# Designing a minibinder against a nuclease-like protein from Oceanibaculum

The target is a nuclease-like protein from Oceanibaculum, and the sequence used here may be just one of its domains. The binding site consists of a short helix, the loops around it and a neighbouring strand.

Target sequence: MQQNKSTNARIMHTMRLILTCLPLLYAPVAGATDLALTSPVTRAPAAIAGPVEAAFLSNYDGDTITVRAWIWPRQSIETGVRLAGIDAPELRGRCEAEKQAARDARDRLHALLAQAKRIELHDIELDKYGGRVLARVVADGQDMAAALVGEGHARPYAGDTRKGWCD

The starting design is a helical minibinder of 80 residues: QEEEEEERERRLQALMAYIFEKALEQFLRENPEKRKLANNPKGRLKLVDELLRRYPNFRKYFSPYFREEFLRRLRRRRRR

Co-folded model of the target and the binder:
Amino acid sequence: MQQNKSTNARIMHTMRLILTCLPLLYAPVAGATDLALTSPVTRAPAAIAGPVEAAFLSNYDGDTITVRAWIWPRQSIETGVRLAGIDAPELRGRCEAEKQAARDARDRLHALLAQAKRIELHDIELDKYGGRVLARVVADGQDMAAALVGEGHARPYAGDTRKGWCD
Amino acid sequence: QEEEEEERERRLQALMAYIFEKALEQFLRENPEKRKLANNPKGRLKLVDELLRRYPNFRKYFSPYFREEFLRRLRRRRRR
Repeated sequence: MQQNKSTNARIMHTMRLILTCLPLLYAPVAGATDLALTSPVTRAPAAIAGPVEAAFLSNYDGDTITVRAWIWPRQSIETGVRLAGIDAPELRGRCEAEKQAARDARDRLHALLAQAKRIELHDIELDKYGGRVLARVVADGQDMAAALVGEGHARPYAGDTRKGWCD
Repeated sequence: QEEEEEERERRLQALMAYIFEKALEQFLRENPEKRKLANNPKGRLKLVDELLRRYPNFRKYFSPYFREEFLRRLRRRRRR
């Protein structure tokens, strides 16, 4: 019991010593701007141009997908991606026509991505409020926004008033 | 107000130009023999017609102004 407690205490003690030494390693917080003035890179980039290779995992609707993005050799993250520049019908839309169009858009995007051999994310930025990224999604060289708009599953959207999908 | 509306319209037109360009790239990837159509004015008109047949929904966005912009982009492709 004492030796087991000592062994566990040594592991926890080592972790606590690291944490206890954090105040000595962490000078009192200087403002982030002070660090910015003394460092080559003081804040993360707002956007990443890509390409970033990704694996398609799923999609909820016609303009939002979930992927595993390969950010480093053998390292990945799972993230939601909103397709930049388009608006798709909502699954919980106001009319049956919108709901059906939403299912059609979801299914078409799914089919395009599920058959793709290579998927890339380009021009990746944080989505303002969703904890997702906004990006162009390219499957086997084909831009998904262009495909969906061209086939009538989505509309171009530049941040204006959303037009309804019901007559 | 009017400036905000004009800026939105410019952003929307730029977005459509991007979308059409990407659709054309895909169309030519599917039909590589048709790249030569961009080499002359009649061929470029035929490319527009074929692209709109492939993607009929683009007709909603194909204003006279946008038609000229798209033809101008096709001429630049020829030079490449």

The binder's first helix lies across the site, from target D160 past P156 to D143, while its fourth helix and the preceding loop meet target V149 and G150. All structures and outcomes here are computed, not measured, so a higher rank means only better predicted binding. Each step makes substitutions in the baseline, the best binder so far.

## Step 1: I19L, Q26Y and Y55Q

With I19L, Q26Y and Y55Q, the design ranks about level with the starting design, which remains the baseline. In a different pose, binder L19 trades target V149 for A145, and Y26 gains a hydrogen bond to target E151. Binder Q55 gives up tyrosine's packing on target G150 and E151 and bonds to the backbone of V149 and A154. These gains and losses may cancel.

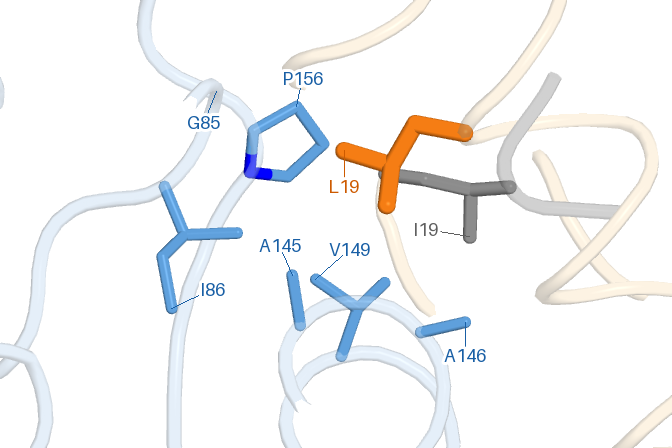
I19L near target A145, A146, V149 and P156, with the old side chain gray, the new one orange and target residues blue. Throughout, dashed lines are the polar contacts of just the one model drawn; the text goes by what most predictions agree on, which may be fewer bonds.

## Step 2: Y18R, Q26R and Y61D

Y18R, Q26R and Y61D send the design far down the ranking, and no reliable pose emerges. Binder Y18 had hydrogen-bonded to target R136 and D143, and an arginine there could repel R136. Aspartate at 61 also removes a ring from target P156.

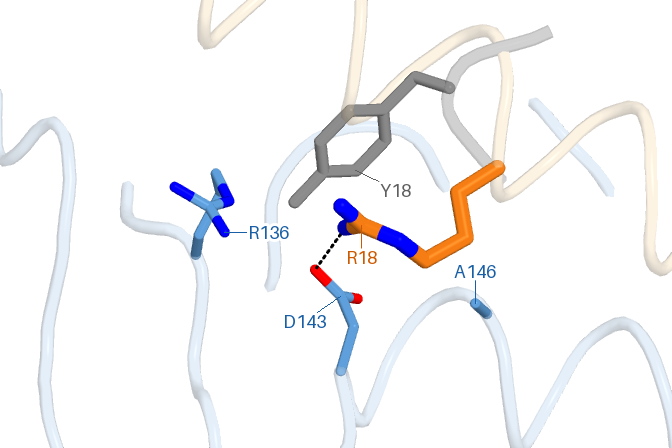
Y18R beside target R136 and D143.

## Step 3: R29S, N57Q and F58L

The variant carrying R29S, N57Q and F58L ranks much lower. The pose moves, and none of the new residues keeps a stable contact. Binder R29 and N57 had bonded to the backbone of target G141 and V149, while F58 covered V149 and G150. Backbone hydrogen bonds need precise reach, so even glutamine's extra carbon may matter.

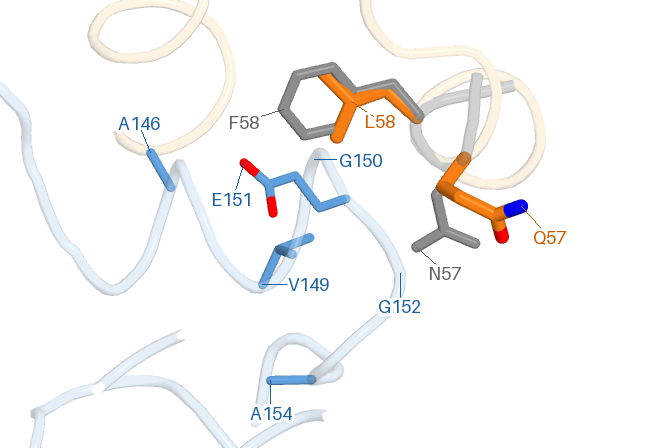
N57Q and F58L near target V149, G150 and G152.

## Step 4: Y18D, R29Y and Y61F

Combining Y18D, R29Y and Y61F also lowers the rank sharply. Binder F61 still rests on target P156, but D18 and Y29 lose their predecessors' hydrogen bonds to target R136, D143 and G141. Those losses are the likelier cause.

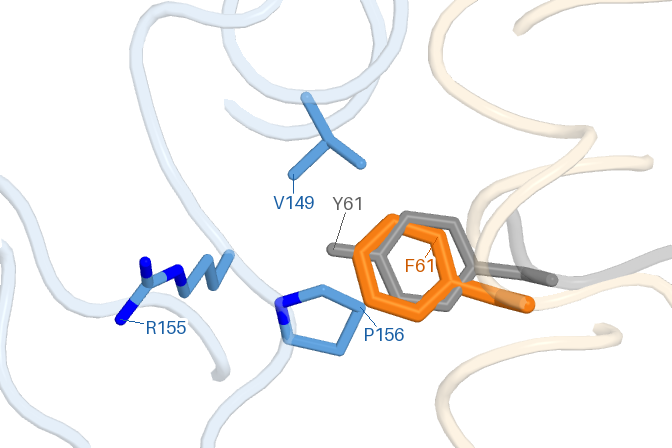
Y61F beside target P156.

## Step 5: I19L, Q26Y and Y55F

I19L, Q26Y and Y55F rank higher and become the baseline. Binder L19 sits on target A145, A146 and V149, Y26 lies against G141 and Q142, and F55 keeps tyrosine's contacts with G150 and E151. Binder R54 gains a salt bridge to target E151, though it nears the like-charged R108, and N57 adds a backbone hydrogen bond to G150. Binder Y18 and R29 lose their bonds to target D143 and G141.

Only position 55 differs from step 1, so phenylalanine outperforms glutamine in this setting. A flat ring probably suits target G150, where the lack of a side chain exposes the backbone.

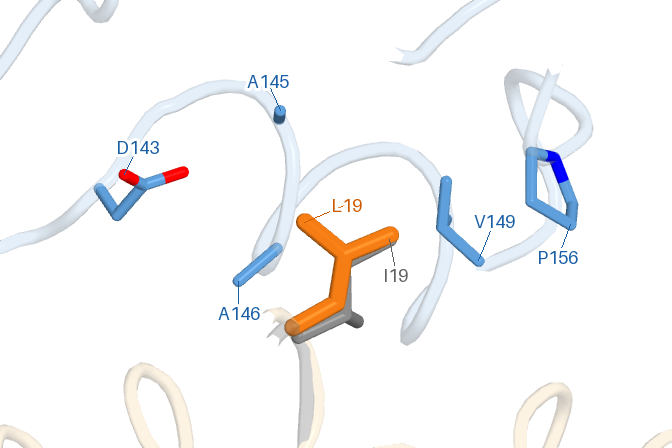
I19L among target A145, A146 and V149.

## Step 6: A23M, F55N and R77T

After A23M, F55N and R77T, the design ranks far below the new baseline. Binder M23 reaches target A146 and V149, but N55 only grazes V149, and position 77 has no stable contact either way. The binder shifts, pulling L12 and L15 off target P156. Losing the ring or adding bulk at 23 could be responsible.

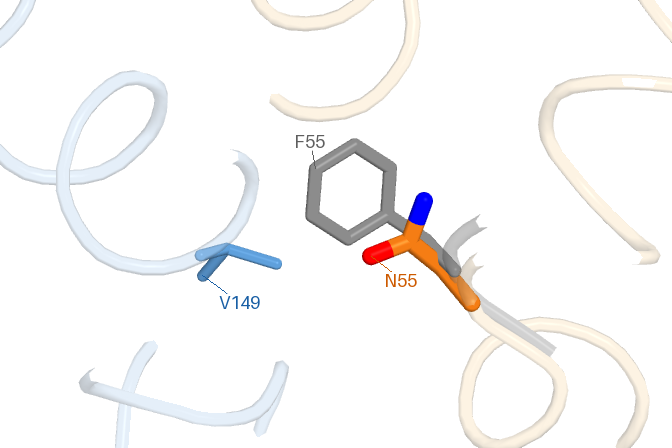
F55N near target V149, with the old binder overlaid on the new pose.

## Step 7: L19E, E21Y and Y61N

L19E, E21Y and Y61N rank far lower, with no dependable pose. Glutamate at 19 would bury a charge against nonpolar target A145, A146 and V149, which is usually costly. Binder N61 also removes the ring from target P156, while E21 had no stable contact to lose.

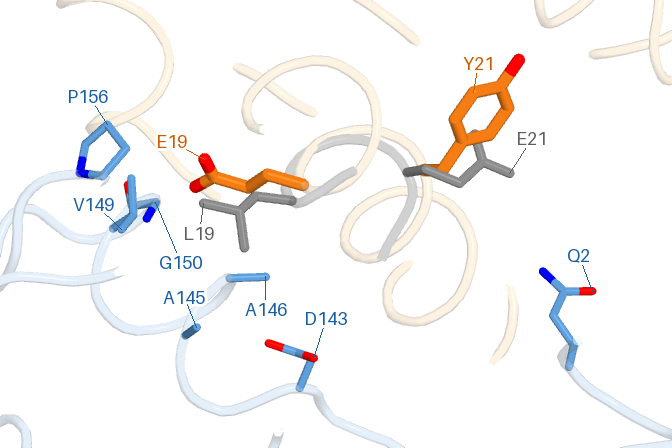
L19E and E21Y overlaid on the earlier pose, with target A145, A146 and V149.

## Step 8: R11I, E25S and Y61M

A large drop in rank follows R11I, E25S and Y61M. Binder I11 touches target A158 but cannot make arginine's hydrogen bond to its backbone. Binder M61 contacts target V149 and P156 in a shifted pose, and F58 leaves A146. Position 25 stays clear of the target. The added nonpolar contacts apparently fail to compensate.

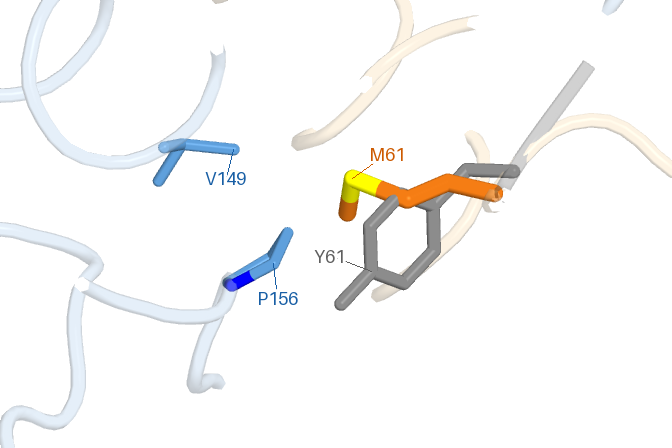
Y61M near target V149 and P156, with the old binder overlaid on the new pose.

## Step 9: E25S, F55T and N57Y

E25S, F55T and N57Y leave the design well below the baseline. Binder T55 moves from target G150 and E151 to V149, and Y57 abandons the backbone bonds to V149 and G150 for R155, P156 and K163. S25 remains out of contact. As in step 6, the pose shifts and binder L12 and L15 leave target P156, suggesting that this region helps position the first helix.

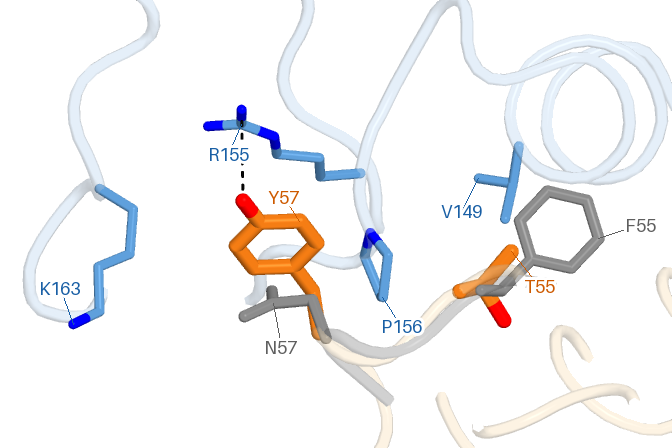
N57Y and F55T with target V149, R155, P156 and K163, the old binder overlaid on the new pose.

## Step 10: L12E, L15Q and M16A

With L12E, L15Q and M16A, the design ranks higher and is carried forward as the baseline. All three positions still touch target P156. Binder E12 adds a salt bridge to target K163, and Q15 gives up Y157 but hydrogen-bonds to the backbone of G85. Binder R11 exchanges its bond to target A158 for a salt bridge with D160.

This edge of the site seems to suit polar side chains whose carbon stems pack while their tips find partners, although no substitution can be credited alone.

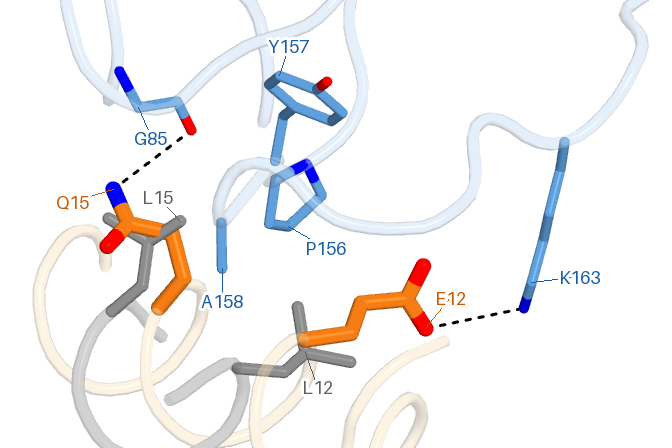
L15Q and L12E with target G85, P156 and K163.

## Step 11: R11Y, Q15Y and L19V

The rank falls steeply with R11Y, Q15Y and L19V. Both tyrosines pack on the target, but the salt bridge to D160 and the hydrogen bond to G85 disappear. The shorter binder V19 no longer reaches target A145. Each loss plausibly contributes.

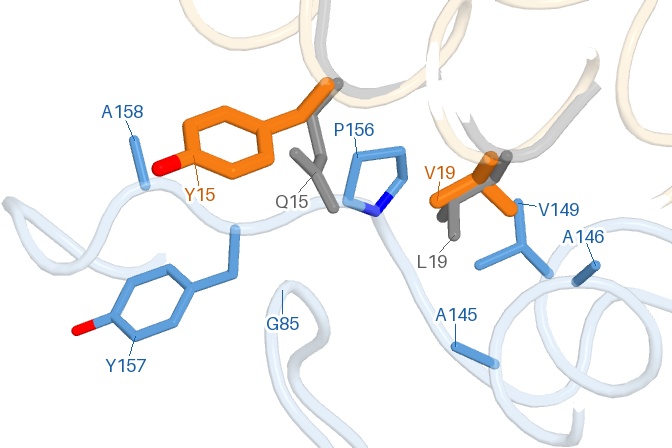
Q15Y and L19V near target G85, A145, A146, V149 and P156.

## Step 12: Y18F, K22T and Y26D

Y18F, K22T and Y26D leave the rank essentially unchanged, and the baseline stays. Binder F18 loses the hydrogen bond to target R136, but D26 forms a salt bridge with that arginine and bonds to the backbone of D143. Binder T22 removes a positive charge near R136, although R29 now approaches it and R54 loses target E151. One way of engaging R136 appears to replace another.

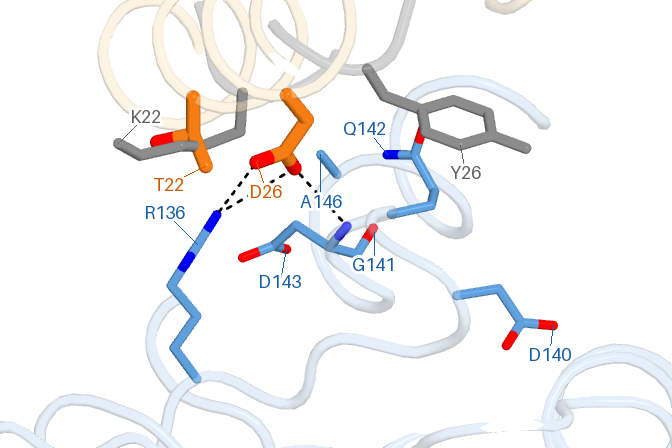
Y26D and K22T near target R136, G141 and D143.

## Step 13: Y18L, L19E and Y26N

The design with Y18L, L19E and Y26N ranks far lower and has no trustworthy pose. Leucine cannot hydrogen-bond to target R136, and asparagine offers less surface to G141 and Q142. L19E is shared with step 7, strengthening the suspicion that the nonpolar patch disfavors charge.

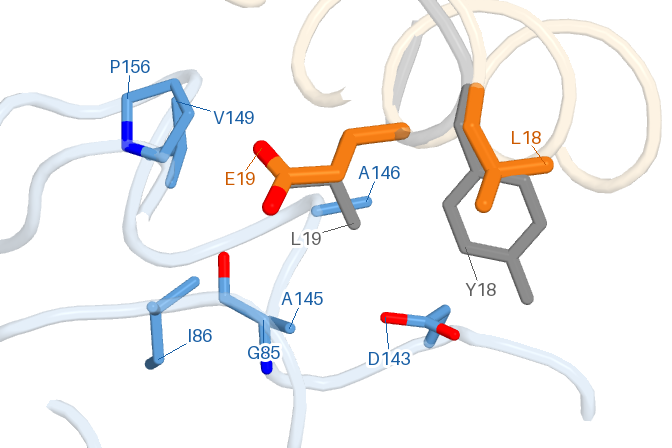
L19E and Y18L overlaid on the earlier pose, with target D143, A145, A146 and V149.

## Step 14: E12P, Y26M and F58W

E12P, Y26M and F58W cost the design heavily in rank. Binder P12 loses the salt bridge to target K163 and may distort its helix. Binder M26 trades target G141 for A147, and the larger W58 trades A146 for P156. The pose shifts, breaking the bond from binder Q15 to target G85.

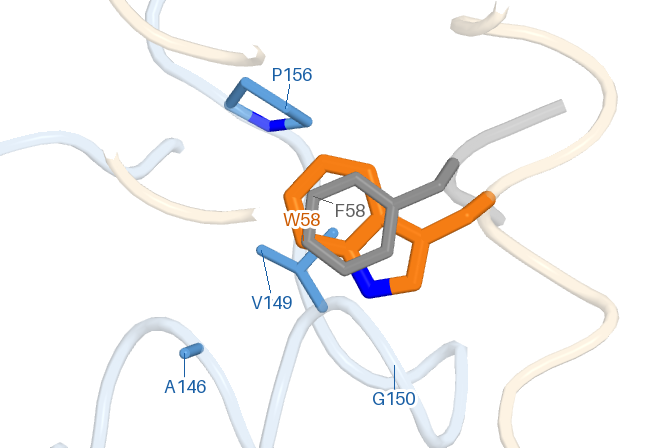
F58W near target A146, V149, G150 and P156, with the old binder overlaid on the new pose.

## Step 15: Y26N, F55Y and Y61D

Y26N, F55Y and Y61D rank lower. Binder N26 makes hydrogen bonds with target Q142 and D143, and Y55 keeps a ring on A147 and G150 while adding E151. Binder D61, however, scarcely reaches target P156, and E12 slips off it too. Poorer coverage of the proline is a plausible cause.

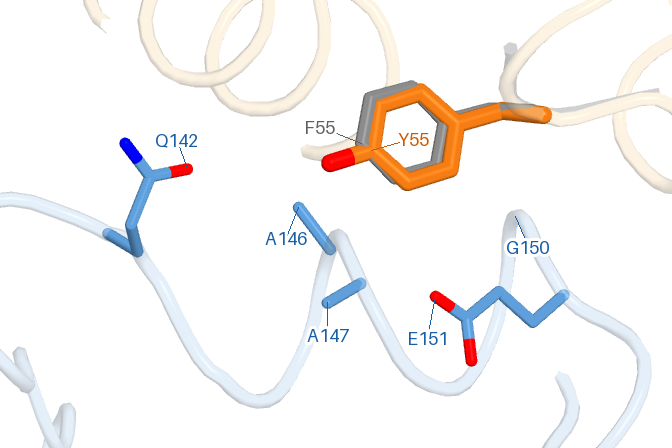
F55Y beside target A147, G150 and E151.

## Step 16: L19M, Y26L and R29H

L19M, Y26L and R29H place the design far beneath the baseline. Binder M19 trades target A146 for I86 and P156, and L26 spreads onto V138 and D143. The pose shifts, binder H29 loses target G141, and K22 leaves D143. The broader packing may come at the cost of overall fit.

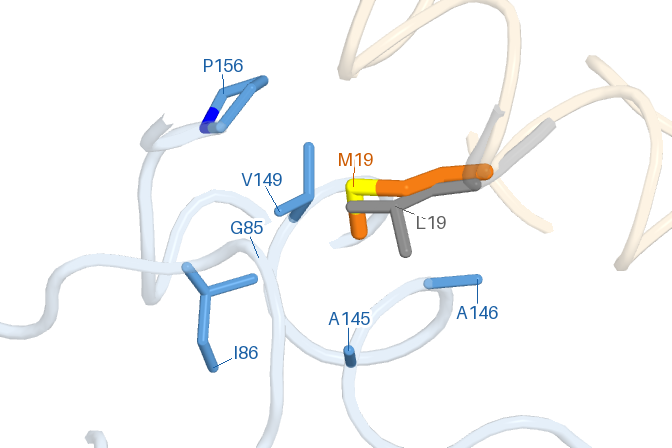
L19M among target I86, A145, V149 and P156, with the old binder overlaid on the new pose.

## The final design

The best design comes from step 10 and carries L12E, L15Q, M16A, I19L, Q26Y and Y55F. It ranks above the start, and its interface is predicted with confidence.

Final sequence: QEEEEEERERREQAQAAYLFEKALEYFLRENPEKRKLANNPKGRLKLVDELLRRFPNFRKYFSPYFREEFLRRLRRRRRR

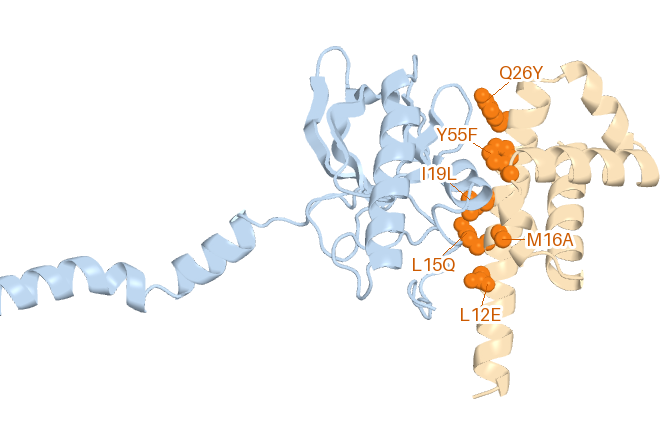
The final complex, with the target pale blue, the binder pale orange and side chains that differ from the start as orange spheres.

## What this target wants from a binder

Because substitutions come in groups, most preferences are inferred. The predictions favor a nonpolar centre, with binder L19 on target A145, A146 and V149, phenylalanines at 55 and 58 over G150, and Y61 on P156. Binder N57 secures this region through bonds to the target backbone.

At the edge, they favor matched polar groups: binder R11 with target D160, E12 with K163 and Q15 with G85, alongside a small A16. Target R136 can be engaged by binder Y18 or, in a similarly ranked design, D26. Otherwise, binder Y26 and R29 cover the loop at target G141.

The predictions argue against charge at binder position 19, small polar residues at 55 or 61, larger residues at 57 or 58, proline in the first helix, and giving up a hydrogen bond or salt bridge merely for more packing.